Q: How does a small helical binder grip a site made mostly of loops, where exposed prolines, a valine and tryptophans lie among polar groups and lysines? The target is a bacterial phosphatidylethanolamine-binding protein, and the starting design is a 73-residue minibinder.

Target: MSISVNSSQFGEGQTIPAKYTCQGENISPPLAWNGLPENTQSLVLIMDDPDAPVGTWVHWVLYNLSPALTGLPEGVATGGKEVADTQQGLNSWKKPGYGGPCPPNGTHRYFFRLYALDVMLNLKAAPTKQQILKAMQNHVLDQGELMGTYRKR

Starting binder: DFISEEAFKFLRQFRANGDLEDMAGIMGVDEEVLNDPEKLREFLEELYDIFPEDFEEKGVTKKDLIFFYLYYQ

The predicted pose of the binder on its target:
């Protein structure tokens, strides 16, 4: 069985509403998922854009999320109640939390990937995507993704 | 030192595409930064440090990136 990742605000391959981008409120979109393996101990969520000029630009890094979660509301914030600061890694702006799509030109693809792990990760505060990927090697039970697009209006 | 042919080819295309300006936009950097040599150097160092493996795959060192933008026409 495979993990399904969805949003109530956009479908697979569809435009991410401006609300969740630099041209709007710049807050995280709502997400929902299902199909987690029974032995899942934690979740990792990584949002990134592979279409930036040099390489992949990381927008959002969450880790050690509870396997009891079936999604996240919109507007997950640092210092908020939905996700502890100790569960938020660094985006490519070198800040914790969500940074929305802001492609300088053209249409970019934004991938929200959810990983189900068989462990809790033991990391220092504010890990990068690279540090999380290294720590979860050989611990990924399953994964799923949702892709949205954006082009500045 | 000398920029390799591989690195030079990438950097010429990167500049011709306006890719540095696009990265400045994504990173939230004002255009003034790109016109001031010392601020530009700092920006190029930061850019390289965000994507070291990506630049390395193109044969580009941090020195190559800085030298190309500051001193090579």
């Amino acid at each position: 069985m495979s993990i399904s990742v969805n949003s109530s605000q956009f479908g697979e391959g569809q435009t991410i509403p401006a609300k969740y981008t630099c041209q709007g409120e710049n807050i995280s979109p709502p997400l929902a998922w299902n199909g987690l393996p029974e032995n899942t101990q934690s979740l990792v969520l990584i949002m990134d854009d592979p279409d930036a000029p040099v390489g992949t630009w990381v927008h959002w890094v969450l880790y050690n999320l509870s396997p009891a979660l079936t999604g996240l509301p919109e507007g997950v914030a640092t210092g908020g109640k939905e996700v502890a600061d100790t569960q938020q890694g660094l985006n490519s702006w070198k800040k914790p939390g969500y940074g929305g799509p802001c492609p300088p030109n053209g249409t970019h693809r934004y991938f929200f990937r959810l990983y189900a792990l068989d462990v809790m990760l033991n990391l220092k505060a504010a890990p990068t995507k690279q540090q999380i990927l290294k720590a979860m090697q050989n611990h990924v039970l399953d994964q799923g993704e949702l892709m949205g697009t954006y082009r500045k209006r | 030192d000398f920029i390799s042919e591989e690195a030079f080819k990438f950097l010429r295309q990167f500049r011709a595409n306006g890719d540095l300006e696009d990265m400045a936009g994504i990173m939230g950097v004002d255009e003034e930064v790109l016109n001031d040599p010392e601020k530009l150097r700092e920006f190029l160092e930061e850019l390289y440090d965000i994507f070291p493996e990506d630049f390395e795959e193109k044969g580009v060192t941090k020195k190559d990136l800085i030298f190309f933008y500051l001193y090579y026409q």

A: It has to cover the nonpolar surface while giving nearby polar groups partners to replace water. All structures and effects here are computed predictions, not measurements. Each variant is compared with the parent sequence, meaning the best design so far, and mutations are always in the binder.

Q: Imagine a variant differing from the parent sequence only by F51Q. How does its affinity compare?

A: Predicted affinity is far lower. Binder F51, in a loop, rests against target V54, G55 and W57, and the variant has no reliable bound structure. A polar amide probably covers that greasy patch poorly.

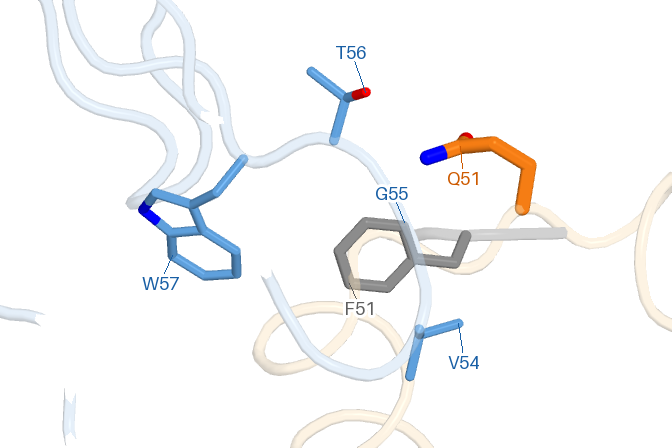
F51Q overlaid on the parent's pose near target V54, G55, T56 and W57, with the old side chain gray, the new one orange and target residues blue. Throughout, dashed lines are the polar contacts of just the one model drawn; the description keeps to bonds found in a majority of the models.

Q: Does the D19M, I50F variant bind more tightly?

A: No, predicted binding is weaker. In helix 2, M19 still touches target P53. In helix 4, F50 keeps target W57 and reaches S92 and K94. The added contacts don't explain the loss.

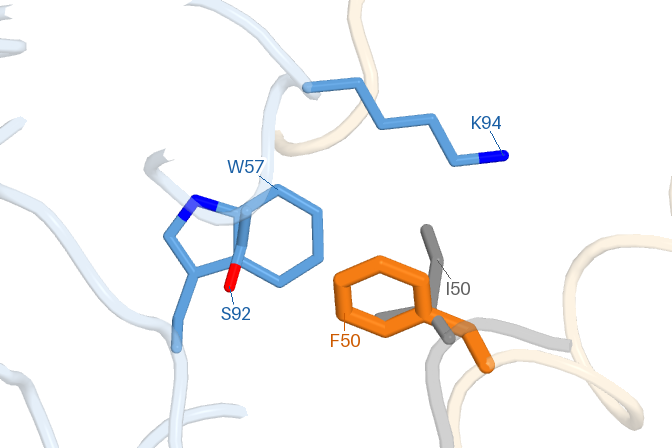
I50F beside target W57, S92 and K94.

Q: Do D19I, D22H, F51L and D54S together improve binding?

A: No, they make predicted binding much worse, and the model cannot place the binder with confidence. Binder D22 normally hydrogen-bonds to target N105, and F51 covers target V54 and W57. Disturbing either could matter, but the mutations cannot be separated.

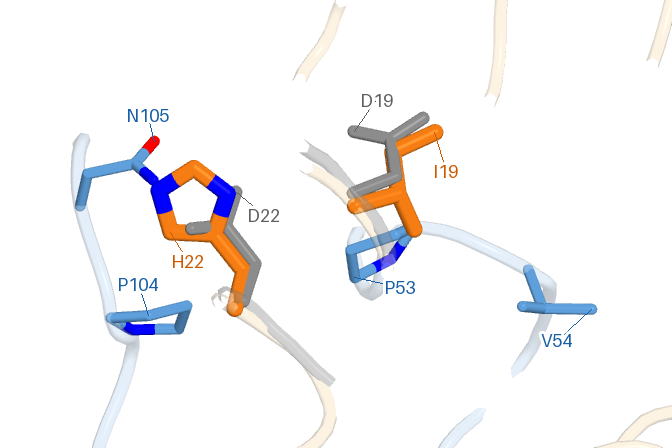
D22H and D19I overlaid on the parent's pose near target P53, V54, P104 and N105.

Q: What happens to affinity with D22Q, M23A, I50E and F51E?

A: Predicted affinity falls sharply, leaving no dependable pose. Binder M23, I50 and F51 all lie against target W57. Shortening one and charging the others plausibly strips away that ring's nonpolar cover.

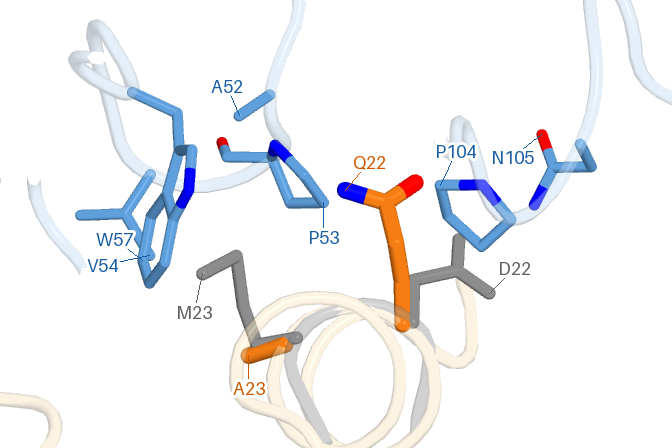
D22Q and M23A overlaid on the parent's pose near target P53, V54, W57, P104 and N105.

Q: Suppose the only difference is D22E. How does affinity compare?

A: It is predicted to be roughly unchanged. The longer acid stays on target P104, adds P53, and hydrogen-bonds to H108 instead of N105, apparently an even trade. The parent sequence keeps D22.

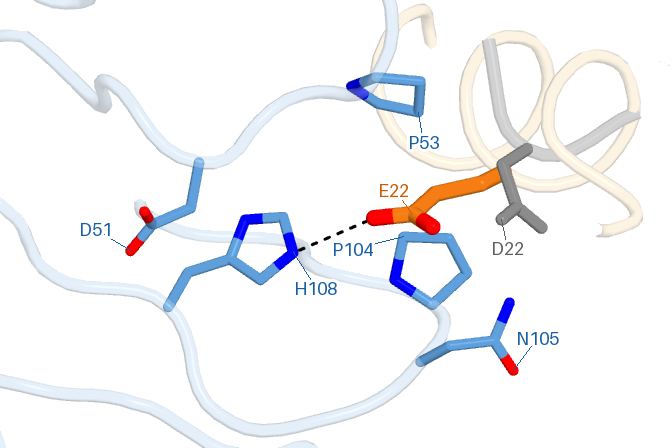
D22E among target P53, P104, N105 and H108.

Q: Does the D19I, G25E variant bind more tightly?

A: Yes, it is predicted to, and it becomes the parent sequence. I19 retains the contact with target P53. Where glycine made no steady contact, E25 in helix 2 lies against target P104 and forms a salt bridge with K152. Glutamate also favors a helix more than glycine does, though neither mutation is tested alone.

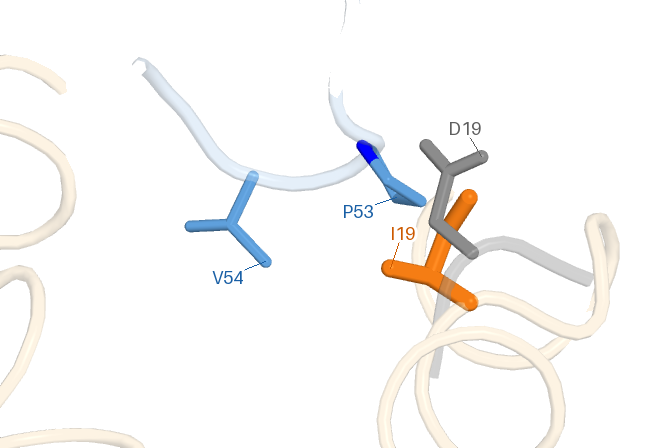
D19I beside target P53 and V54.

Q: Do Q13E and F51M improve binding?

A: No, predicted binding is much worse, and the binder's placement becomes uncertain. Binder Q13, in helix 1, has no steady target contact, while F51 sits on target V54, G55 and W57. The pair does not reveal whether the added charge, the lost ring or their combination is responsible.

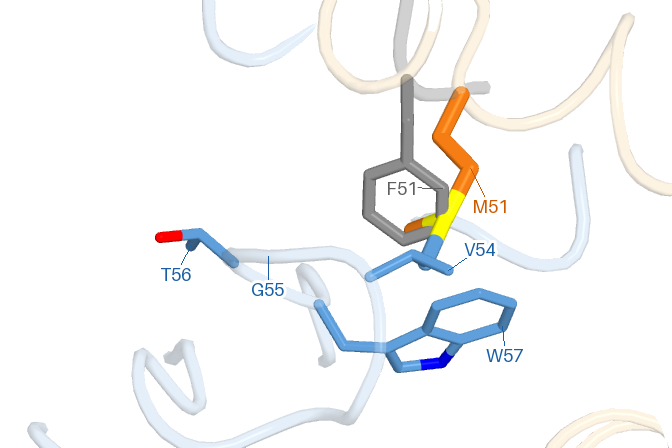
F51M near target V54, G55, T56 and W57.

Q: What happens to affinity with F14W and I26W?

A: Predicted affinity falls. W14 stays on target V54. W26 gains target A52 and H108, but its backbone loses the hydrogen bond to W93. Binder D22 and E25 also leave target P104, and D22 lets go of N105, suggesting that the extra bulk displaces helix 2.

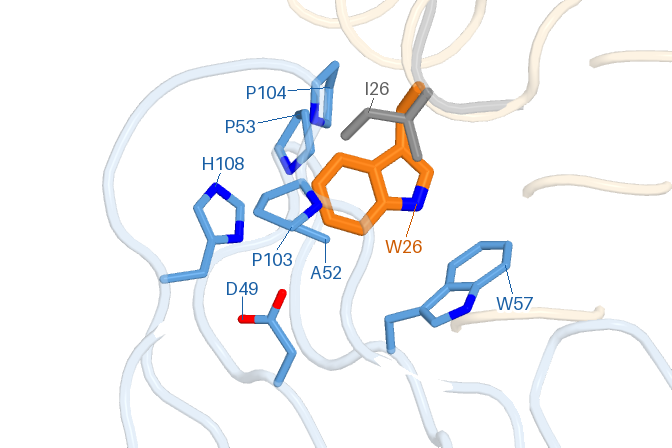
I26W near target A52, P53, W57, P104 and H108, with the old binder laid onto the new pose.

Q: Imagine a variant with I19Q, E31P, I50T and K62L. How does it compare?

A: Its predicted affinity is higher, so all four mutations enter the parent sequence. Q19 and T50 keep their respective contacts with target P53 and W57, while positions 31 and 62 make no steady contact. Binder D49 gains a salt bridge to target K94, which may help, but no single mutation can take the credit.

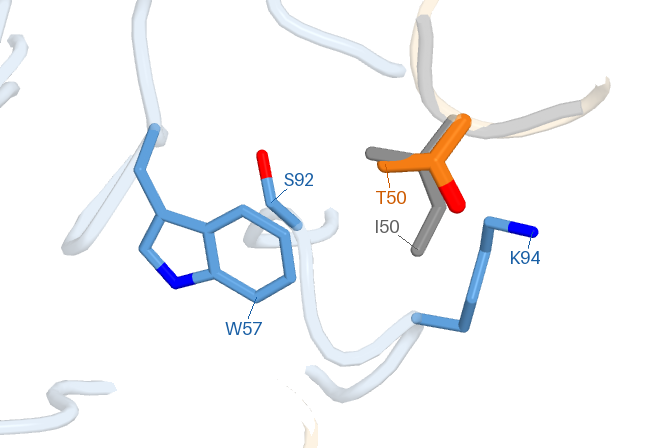
I50T beside target W57, S92 and K94.

Q: Does the E25L, M27V, D54N, K58Q variant bind more tightly?

A: No, predicted binding is far weaker, with no trustworthy pose. Leucine cannot form E25's salt bridge with target K152, and valine shortens a side chain that reaches target W57. In helix 5, binder D54 and K58 both normally engage target V54, so several losses are possible.

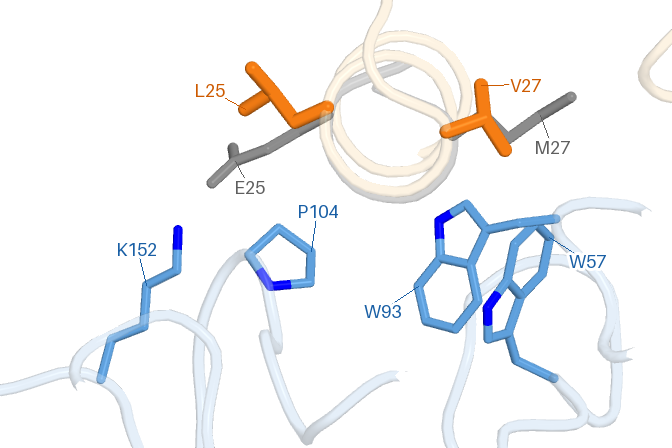
E25L and M27V overlaid on the parent's pose near target W57, W93, P104 and K152.

Q: Do E25D, E46D, D54A and K58T improve binding?

A: No, they make it much worse in the prediction. D25 and D46 keep the salt bridges to target K152 and K94, and A54 still touches target V54. However, D25 no longer lies on target P104, and T58 loses the hydrogen bond to the V54 backbone. Preserving the charge pairs appears insufficient.

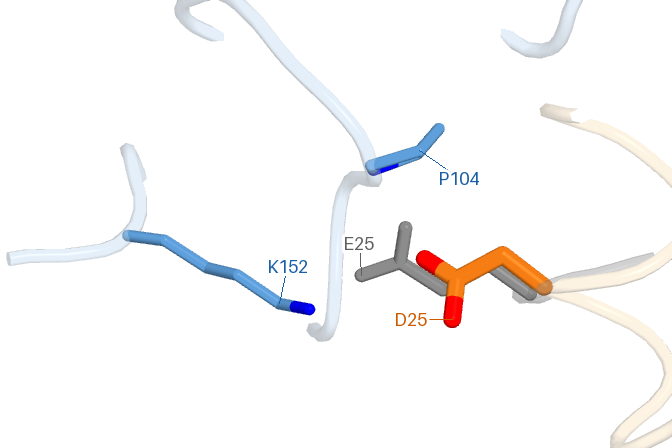
E25D beside target P104 and K152.

Q: What happens to affinity with F51M alone?

A: Predicted affinity rises, and M51 joins the parent sequence. It keeps target V54, G55 and W57 and adds T56, while binder D54 gains contact with G55 and a hydrogen bond to the T56 backbone. A flexible nonpolar chain may let this region settle closer. The earlier loss with F51M involved Q13E and a different parent, so context seems to matter.

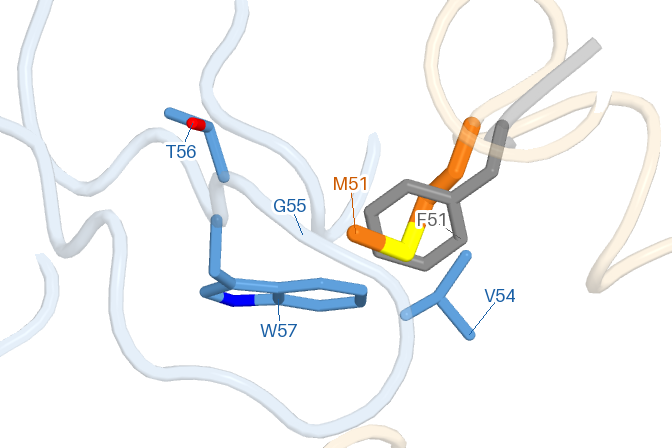
F51M against target V54, G55, T56 and W57.

Q: Suppose a variant carries Q13S and L40K. How does affinity compare?

A: Predicted affinity is comparable. Neither position contacts the target steadily before or after, and the parent sequence stays as it is.

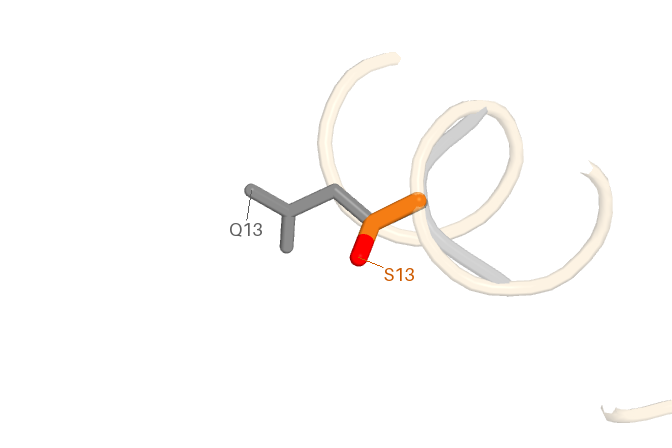
Q13S, with no target residue close enough to draw.

Q: Does the F10Y, D22H, E46D, D54N variant bind more tightly?

A: No, it is predicted to bind far more weakly, and no convincing complex emerges. Binder F10 only grazes target P53, but D22, E46 and D54 make polar contacts with target N105, K94 and T56, respectively. Neutralizing two of these acids and shortening the other may undermine that network.

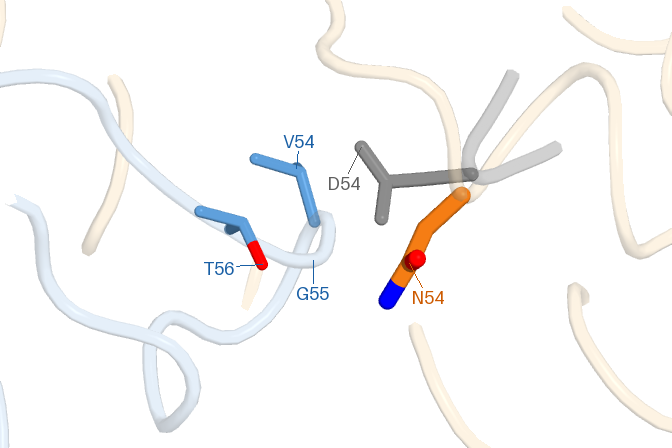
D54N near target V54, G55 and T56.

Q: Do Q13S and Y72A improve binding?

A: No, they are roughly neutral in the prediction and are not kept. Like position 13, position 72 near the binder's C-terminus has no steady target contact with either side chain.

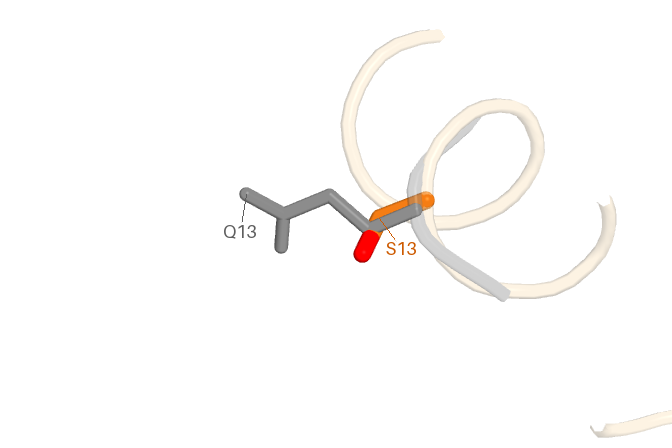
Q13S, with no target residue within drawing range.

Q: What happens to affinity with F10M, D22L, E25L and E46Y?

A: Predicted affinity drops steeply, and the pose is unresolved. The acids that pair with target N105, K152 and K94 all give way to largely nonpolar side chains. Such residues probably cannot replace those interactions, although the individual costs are unknown.

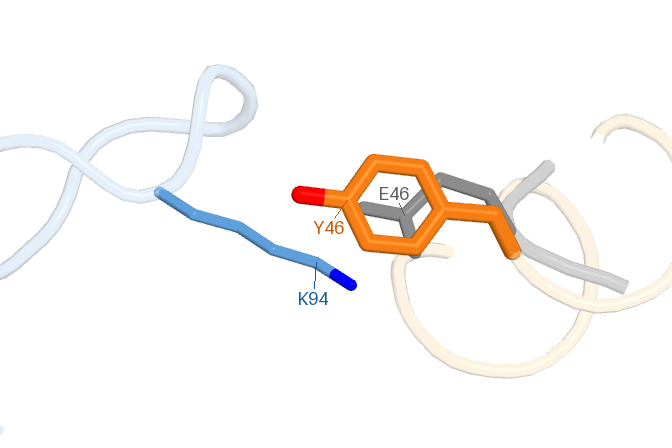
E46Y overlaid on the parent's pose near target K94.

Q: Imagine a variant with Q19Y and M51Y. How does it compare?

A: Its predicted affinity is far lower, with no well-defined binding mode. Q19 borders target P53, and M51 fits along target V54 through W57. A rigid ring with a hydroxyl may not suit methionine's space, but Y19 could also be responsible.

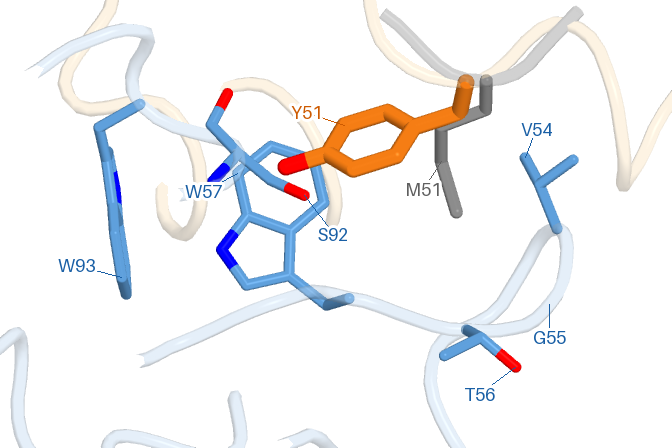
M51Y overlaid on the parent's pose near target V54, G55, T56, W57, S92 and W93.

Q: Does the D54N variant bind more tightly?

A: No, predicted binding is far weaker. Binder N54 still touches target V54 but loses G55 and the hydrogen bond to the T56 backbone. The two side chains are nearly the same size, so the charged carboxylate, a stronger hydrogen-bond acceptor, is probably what matters.

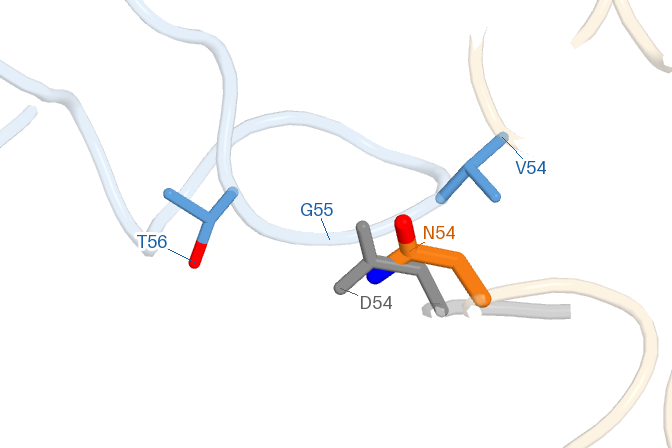
D54N beside target V54, G55 and T56.

Q: Does R12T improve binding?

A: No, it is predicted to be about neutral and is not kept. Neither side chain at this helix 1 position makes steady contact with the target.

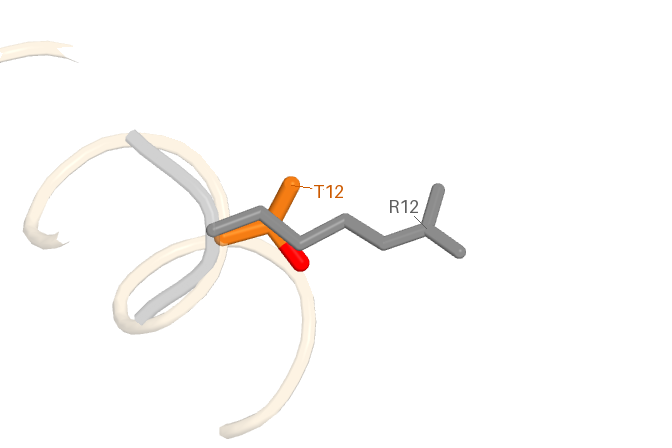
R12T, with no target residue near enough to show.

Q: Which design is best overall?

A: The parent sequence carrying D19Q, G25E, E31P, I50T, F51M and K62L relative to the start. It is predicted to bind far better than the starting design, with a confidently modelled interface.

Final binder: DFISEEAFKFLRQFRANGQLEDMAEIMGVDPEVLNDPEKLREFLEELYDTMPEDFEEKGVTLKDLIFFYLYYQ

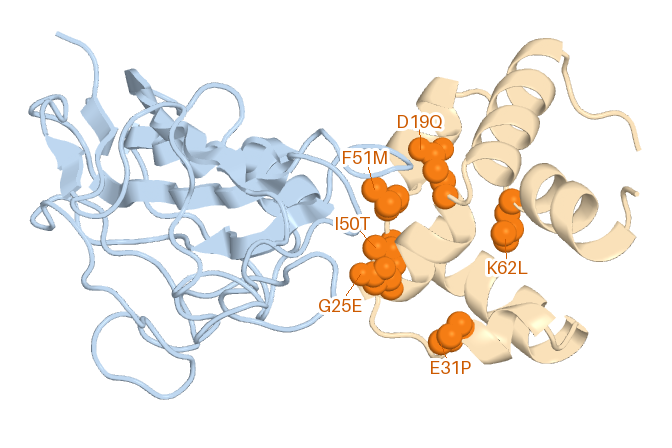
The final complex, with the target pale blue, the binder pale orange and the side chains that differ from the start as orange spheres.

Q: What does this target want from a binder?

A: The predictions favor nonpolar cover over target P53, V54 and W57, supplied by binder F14, M23, I26, M27, M51 and F55. Position 51 does best with methionine in the final context, while positions 19 and 50 can be polar, as glutamine and threonine.

Around that core, they favor acids. Binder D54 meets the target T56 backbone and has the clearest support, since even asparagine is very costly. E25 lies on target P104 and pairs with K152, E46 and D49 pair with K94, and position 22 accepts aspartate or glutamate.

They disfavor polar side chains at 51 and, on evidence from combined mutations only, removing those acids, shortening M23 or M27, or adding larger aromatics to the interface. The mutations tried at 12, 40 and 72, along with Q13S, offer little either way.